A minibinder against a bacterial 5'-deoxynucleotidase

The binder covers a largely helical patch on the surface of a bacterial 5'-deoxynucleotidase. One target helix runs through the middle of the patch, presenting basic, aromatic and small polar side chains. A short loop and the start of the next helix lie at one end, close to part of the helix at the target's N-terminus. All structures and all effects on binding described here are computed by modelling, and none is measured.

The target sequence: MKETIDAYLAFMKETELLKSVLRTAWTRTGEQESTAEHSWHLALFAGIMLEQYPKLDAGRTLLMCLLHDMGEIYEGDISAALLPDSSQKYQEEYRAVHKVFSLLPEKQREHFISVWQEYEDGKTPEAKLVKALDKAETIIQHNIGKNPPDFDYDFNLQYGKPYFMEDALLEEMRSALDEETEGHLL

The starting binder, 68 residues long: SEERRILDRLIDELLDELDAMPPDVPESETYAAADRAVERVKANGLSPAAVLELADAFYAWLDRWRAQ

Here is the predicted structure of the unmutated complex.
């Protein structure tokens, strides 16, 4: 149907903006990572990890990875100094996803919002996995990237650690990553 | 333009509906009204840009409402 295709094309054109939202992470060649690149890499990570979690909803998990940072599409990752409490940050991110997902047909809009909200709530096994892998992907990128001279590897030793502690495989993964992070301190 | 006039009317209808709500209405109900208005924009054949503009009008209203 032409109306559906027009909505899909508009959505793809609007979400392209995520490719220009830059993170405090750098590629091996020194380019600053975009949120779109991070989200792709997270989805790939979840894709391989799902072999170890056959009872999870794989399709929902992969979509969650792609959508998890969509709240940053318009304002970027707003500094805690500008929005000091988490309620204000959530409200700003919710309005961003509500706006961009409104381009989709109503049923798909509701679905995408529900997947994004599930990630934000962090209570389902799918969301818990994605939250842990999100922190792991960030640490991986920091350990391989061409970072600024003053990059603080010590911060990453504590960054997001609780997300890995309810699962033996994730705990083992985090231990391996922390060894790599410690290697940067020597 | 005719599209501009339709969009302005749909925005005004949304804002009137929101202004008529009790001040203690759950915020989810204000989003539900915005969602219905977005569907009216689509039903009138307006562009995706009109959807985004109506959404922005709602967020401007929501900011004022939260400040009360």
């Amino acid at each position: 149907m032409k109306e559906t295709i027009d909505a899909y094309l508009a959505f793809m054109k609007e979400t392209e903006l995520l490719k220009s939202v830059l993170r405090t992470a750098w590629t091996r060649t020194g380019e600053q990572e975009s949120t779109a690149e991070h989200s792709w890499h997270l989805a790939l990570f979840a894709g391989i990890m799902l072999e170890q979690y056959p009872k999870l909803d794989a399709g929902r998990t992969l979509l969650m990875c792609l959508l998890h940072d969509m709240g940053e599409i318009y304002e970027g990752d707003i500094s805690a100094a500008l929005l000091p409490d988490s309620s204000q940050k959530y409200q700003e991110e919710y309005r961003a996803v509500h706006k961009v997902f409104s381009l989709l047909p109503e049923k798909q809009r509701e679905h995408f919002i529900s997947v994004w909200q599930e990630y934000e709530d962090g209570k389902t096994p799918e969301a818990k996995l994605v939250k842990a892998l999100d922190k792991a992907e960030t640490i991986i990128q920091h350990n391989i990237g061409k970072n600024p001279p003053d990059f603080d590897y010590d911060f990453n030793l504590q960054y997001g650690k609780p997300y890995f502690m309810e699962d033996a495989l994730l705990e083992e993964m985090r231990s391996a990553l922390d060894e790599e992070t410690e290697g940067h301190l020597l | 333009s005719e599209e501009r006039r339709i969009l302005d009317r749909l925005i005004d209808e949304l804002l009137d509906e929101l202004d008529a709500m009790p001040p203690d209405v759950p915020e989810s109900e204000t989003y539900a009204a915005a969602d219905r208005a977005v569907e009216r924009v689509k039903a009138n054949g307006l562009s995706p840009a009109a959807v985004l503009e109506l959404a922005d009008a709602f967020y401007a209203w929501l900011d004022r409402w939260r400040a009360q």

The binder meets this surface with its second and third helices. From the second, Y31 lies against target Y94 and H98, while D35 hydrogen-bonds to H98 and forms a salt bridge with R109. Binder V38 rests on target S102, E39 sits beside E106, and K42 reaches the backbone of S102 and L104.

From the third helix, binder P48 touches target A10, and V51 and L52 gather around L103. Binder D56 pairs with target K99, Y59 lies along R95, H98 and K99, D63 pairs with R95, and R66 touches Q91. Each step makes one substitution in the reference, meaning the best design so far, and is judged against it. The starting binder is the first reference.

The first step, K42Q, gives a predicted loss. In the reference, binder K42 donates hydrogen bonds to the backbone of target S102 and L104, where the helix gives way to the loop. Carbonyl oxygens at the end of a helix lack their usual partners and welcome a positive group. Glutamine is shorter and uncharged, so it plausibly serves them less well. The variant has no reliable modelled placement, however, and its contacts cannot be inspected.

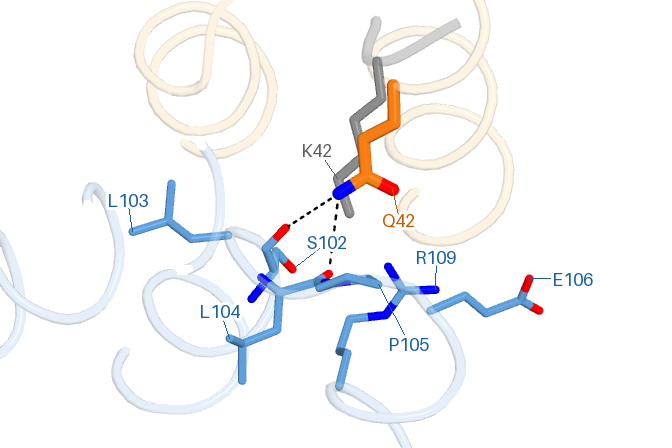
Binder substitution K42Q beside target residues S102 to E106 and R109, with the old side chain in gray, the new one in orange and the target's residues in blue. Dashes in these pictures mark polar contacts in a single prediction; some don't hold up in repeat predictions, and the text doesn't count them.

With V51L, the modelled interaction gets weaker. Binder V51, early in the third helix, fits against target S102 and L103. Leucine keeps the hydrophobic character but adds a carbon and branches farther from the backbone, and with it the binding arrangement becomes uncertain. A reasonable inference is that this spot is sensitive to shape, so that being nonpolar is not enough.

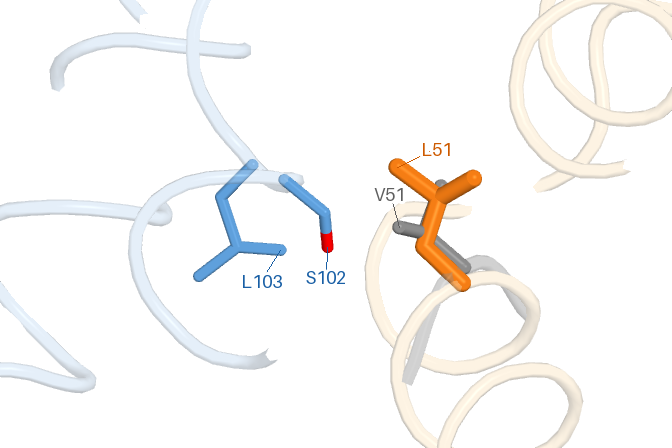
V51L in the binder, shown with target S102 and L103.

Y31F is predicted to be neutral, and the reference stays as it is. Phenylalanine lies against target Y94 and H98 just as tyrosine does, which suggests that the hydroxyl contributes little. Elsewhere, binder Y59 loses its hydrogen bonds to the backbone of target R95 and K99, along with its packing against K99, at no evident overall cost.

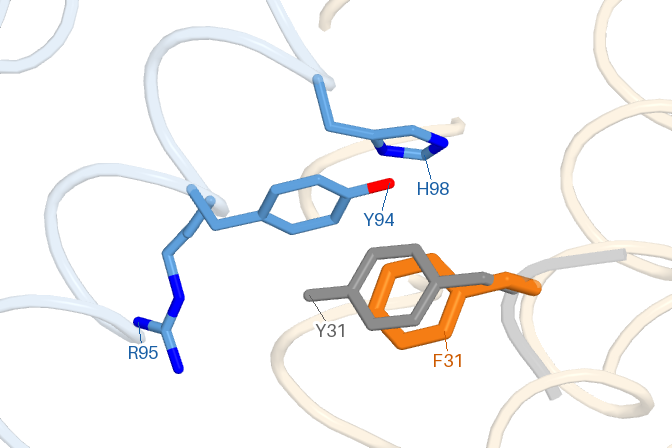
Binder position 31 with the Y31F substitution, next to target Y94, R95 and H98.

The calculation disfavors K42F. The phenyl ring only grazes target S102, L103 and L104, and it cannot donate the hydrogen bonds that lysine makes to the backbone. Other contacts shift too: binder E39 gains a salt bridge with target R109 and P48 reaches D6, while Y59 lets go of K99. The gains do not compensate, and the likely lesson is that this helix end is poorly served by a nonpolar ring.

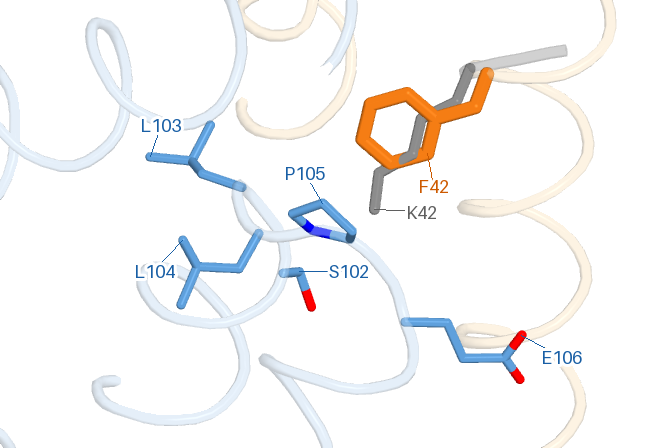
K42F in the binder, facing the target stretch from S102 to E106.

V38H brings a large predicted loss. Binder V38, on the second helix, sits directly on target S102. Serine is so small that a partner helix can approach closely, and a compact valine suits such an approach. The bulkier, more polar histidine ring probably cannot be accommodated, though the model offers no dependable complex in which to check this.

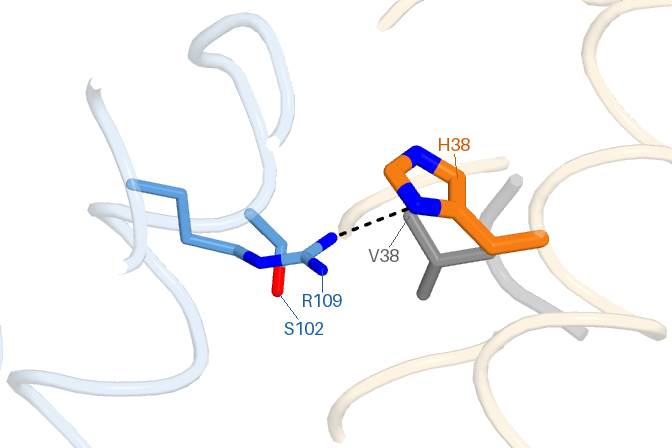
The binder's V38H substitution, with target S102 and R109.

D56E is predicted to be deleterious. Binder D56 forms a salt bridge with target K99, and glutamate keeps that bridge while adding some packing against the lysine. The contacts therefore do not explain the loss. A longer, more flexible side chain may cost more to hold in place, but that is conjecture.

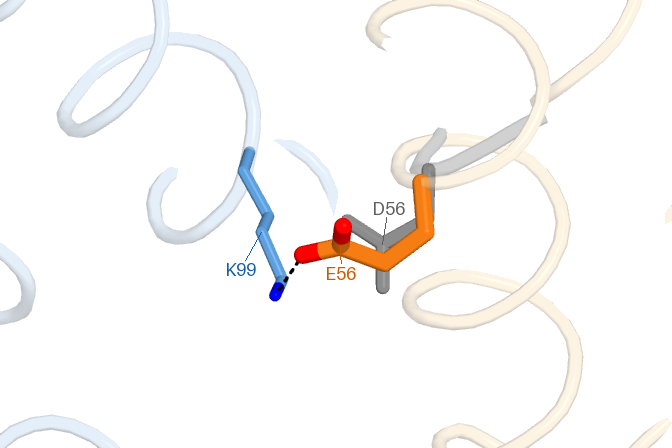
D56E in the binder, opposite target K99.

For V51A, the modelled interaction gets much weaker. Alanine lacks the methyl groups with which binder V51 meets target S102 and L103, and the model can no longer place the binder with confidence. Since leucine also loses here, the position appears to need a side chain of about valine's size and shape, with the smaller replacement costing more than the larger one.

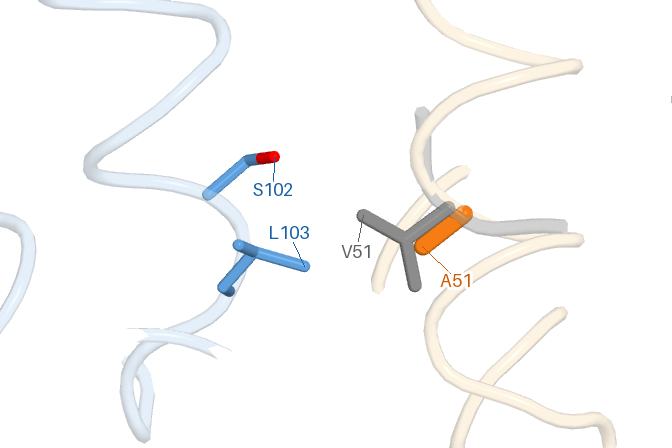
Binder substitution V51A near target S102 and L103.

E39L is strongly disfavored by the calculation. Binder E39 lies against target E106, and removing one of a pair of neighboring negative charges might be expected to help. Yet the leucine variant has no trustworthy position on the target, and the reference contacts give no clear reason. Glutamate may suit these polar surroundings, which also include target R109, better than a hydrophobic group does.

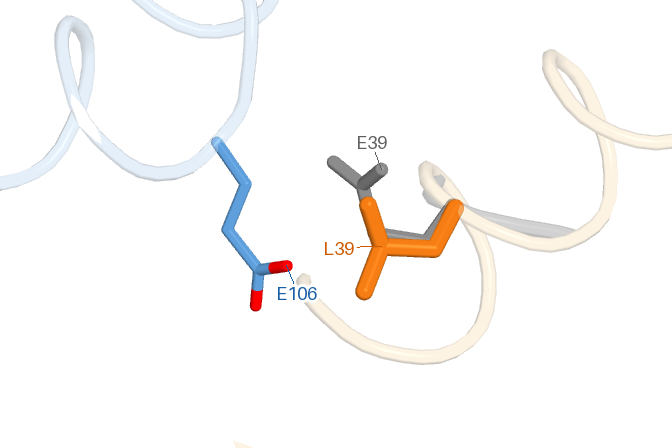
The binder's E39L variant laid onto the earlier design's pose, with target E106.

K42R results in a predicted loss. Arginine keeps the positive charge and the hydrogen bonds to the backbone of target S102 and L104, and it even adds bonding to the backbone of L103. The contacts alone would not suggest a setback. With glutamine, phenylalanine and arginine all behind lysine, the site may prefer a compact charged tip on a slender chain.

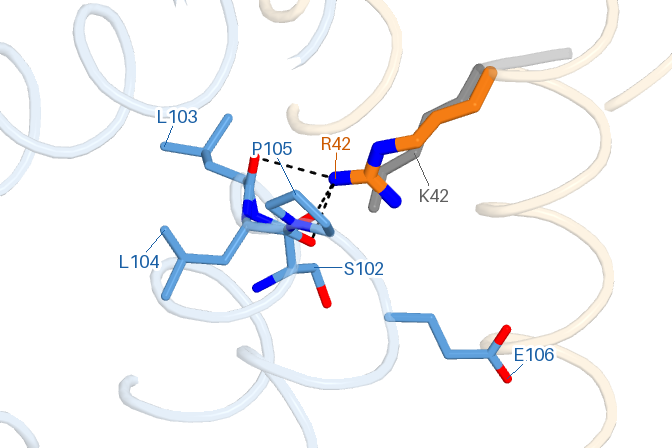
K42R in the binder, alongside target S102, L103, L104, P105 and E106.

Y59D produces a large predicted gain, and this variant becomes the reference. Binder Y59, on the third helix, lies against target R95, H98 and K99, hydrogen-bonding to H98 and to the backbone of the other residues. Aspartate retains only the packing against R95. Farther along the helix, binder R66 gains a salt bridge with target E92.

Position 59 thus touches less of the target in a design that fares much better. One interpretation is that a negative charge suits the space between R95 and K99, although the aspartate forms no salt bridge itself. Another is that removing the bulky ring lets the helix settle and brings R66 to E92. This step cannot separate the two.

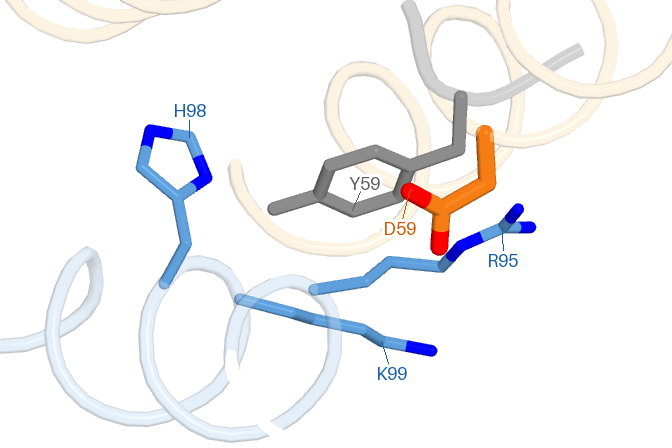
Binder substitution Y59D among target R95, H98 and K99.

Y31M, made in the reference that now carries D59, is predicted to be strongly deleterious. Binder Y31 presents a flat ring to target Y94 and H98, which are both ring-bearing residues. Methionine is hydrophobic and fairly large, but flexible and without an aromatic face, and the variant's placement is doubtful. Given that phenylalanine is tolerated, the ring is probably the important feature.

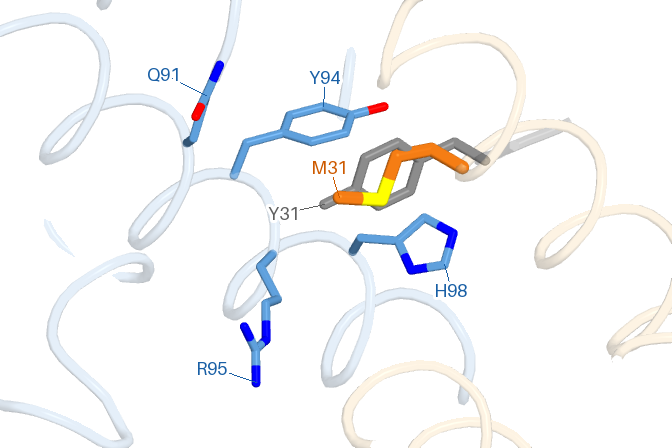
Y31M in the binder, shown with target Q91, Y94, R95 and H98.

A large predicted loss follows from Y31A. Only a methyl group remains to face target Y94 and H98, and the model does not settle on a credible complex. Taken together, the substitutions at binder position 31 suggest that aromatic packing anchors this end of the second helix.

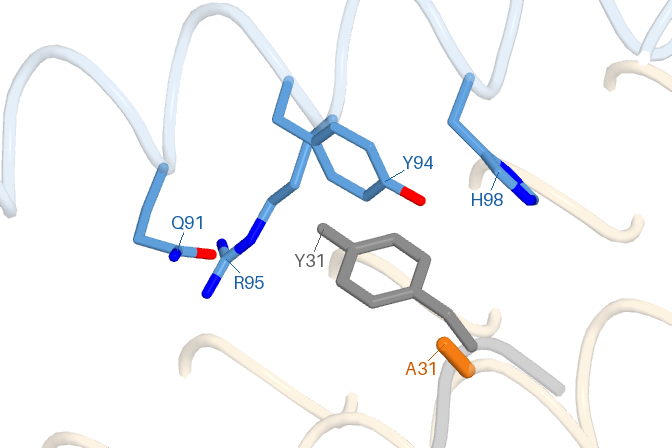
The binder's Y31A substitution beside target Q91, Y94, R95 and H98.

With E39W, the modelled interaction weakens. Tryptophan gives up the contact that binder E39 makes with target E106 and finds no consistent partner in its place. Binder D35, one helical turn away, also loses its packing against target R109. Both hydrophobic replacements at position 39 are thus disfavored, which suggests that glutamate is useful here despite the like charge nearby.

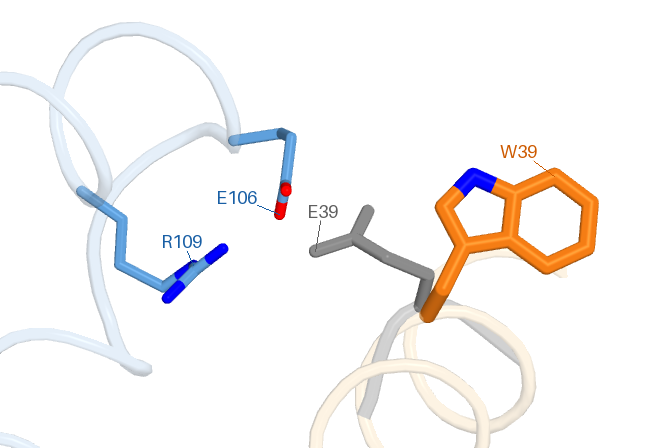
E39W in the binder, near target E106 and R109.

P48E is disfavored by the calculation. Binder P48, at the start of the third helix, touches only target A10. Glutamate spreads across D6, A7, A10 and L103 and hydrogen-bonds to the backbone of A7, so the extent of contact does not account for the result. Possibly the acid is uncomfortable beside D6 and the nonpolar residues, or the rigid proline helps define the start of the helix.

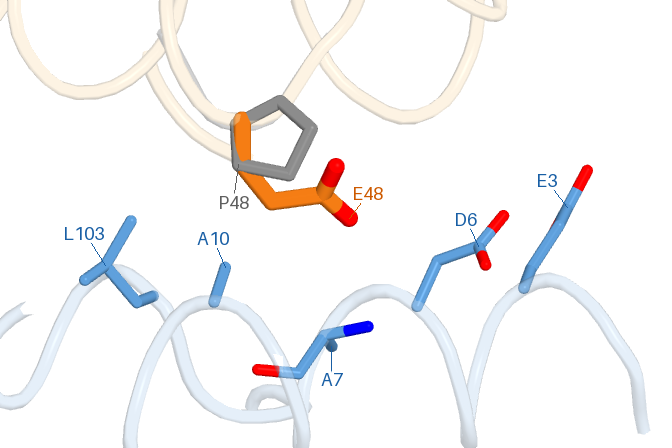
Binder substitution P48E with target E3, D6, A7, A10 and L103.

A55V is predicted to be beneficial, and the variant replaces the reference. In the design carrying D59, binder A55 touches target K99, and valine keeps this contact with a larger nonpolar surface. Binder F58 now packs against target H98, and D63 is no longer close to the like charge of target E92. Valine plausibly fills space along the hydrocarbon part of the lysine and slightly adjusts how the third helix sits.

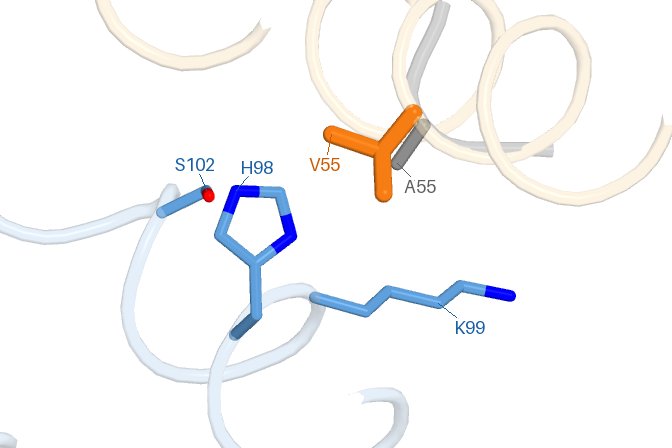
A55V in the binder, facing target H98, K99 and S102.

The best design overall carries A55V/Y59D. It is strongly favored over the starting binder by the calculation, and its interface is modelled with confidence. In this complex, binder D59 also makes a backbone hydrogen bond with target R95.

The final binder sequence: SEERRILDRLIDELLDELDAMPPDVPESETYAAADRAVERVKANGLSPAAVLELVDAFDAWLDRWRAQ

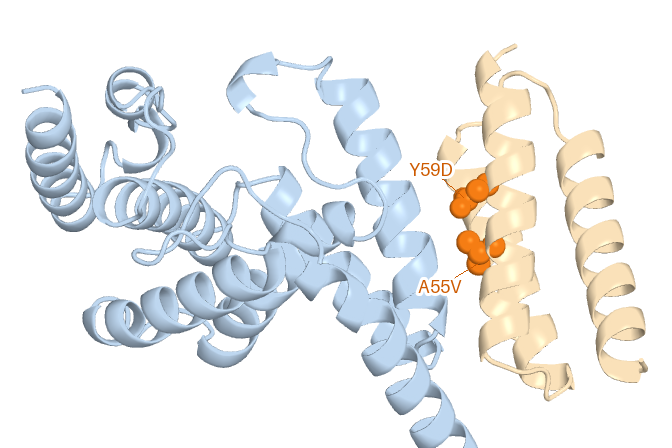
The whole final complex, with the target in pale blue, the binder in pale orange and the side chains changed by A55V/Y59D as orange spheres.

On this target, the predictions favor an aromatic ring at binder position 31 against target Y94 and H98, either tyrosine or phenylalanine. They favor valines at binder positions 38, 51 and 55, fitted against target S102, L103 and K99, and a lysine at 42 for the exposed backbone at the helix end. Along the basic stretch formed by target R95 and K99, they favor aspartates at binder positions 56 and 59. The salt bridges from binder D35 to target R109, D63 to R95 and R66 to E92 complete the modelled interface, although no substitution tests them directly.

The predictions argue against a bulky histidine at binder position 38, a larger or smaller residue at 51, and loss of the ring at 31. They also disfavor hydrophobic replacements for E39, glutamate in place of P48, and a return to tyrosine at 59. Even conservative changes such as K42R and D56E give predicted losses while adding contacts, so the calculation appears to reward the size, shape and charge of a side chain more than the amount of target it touches.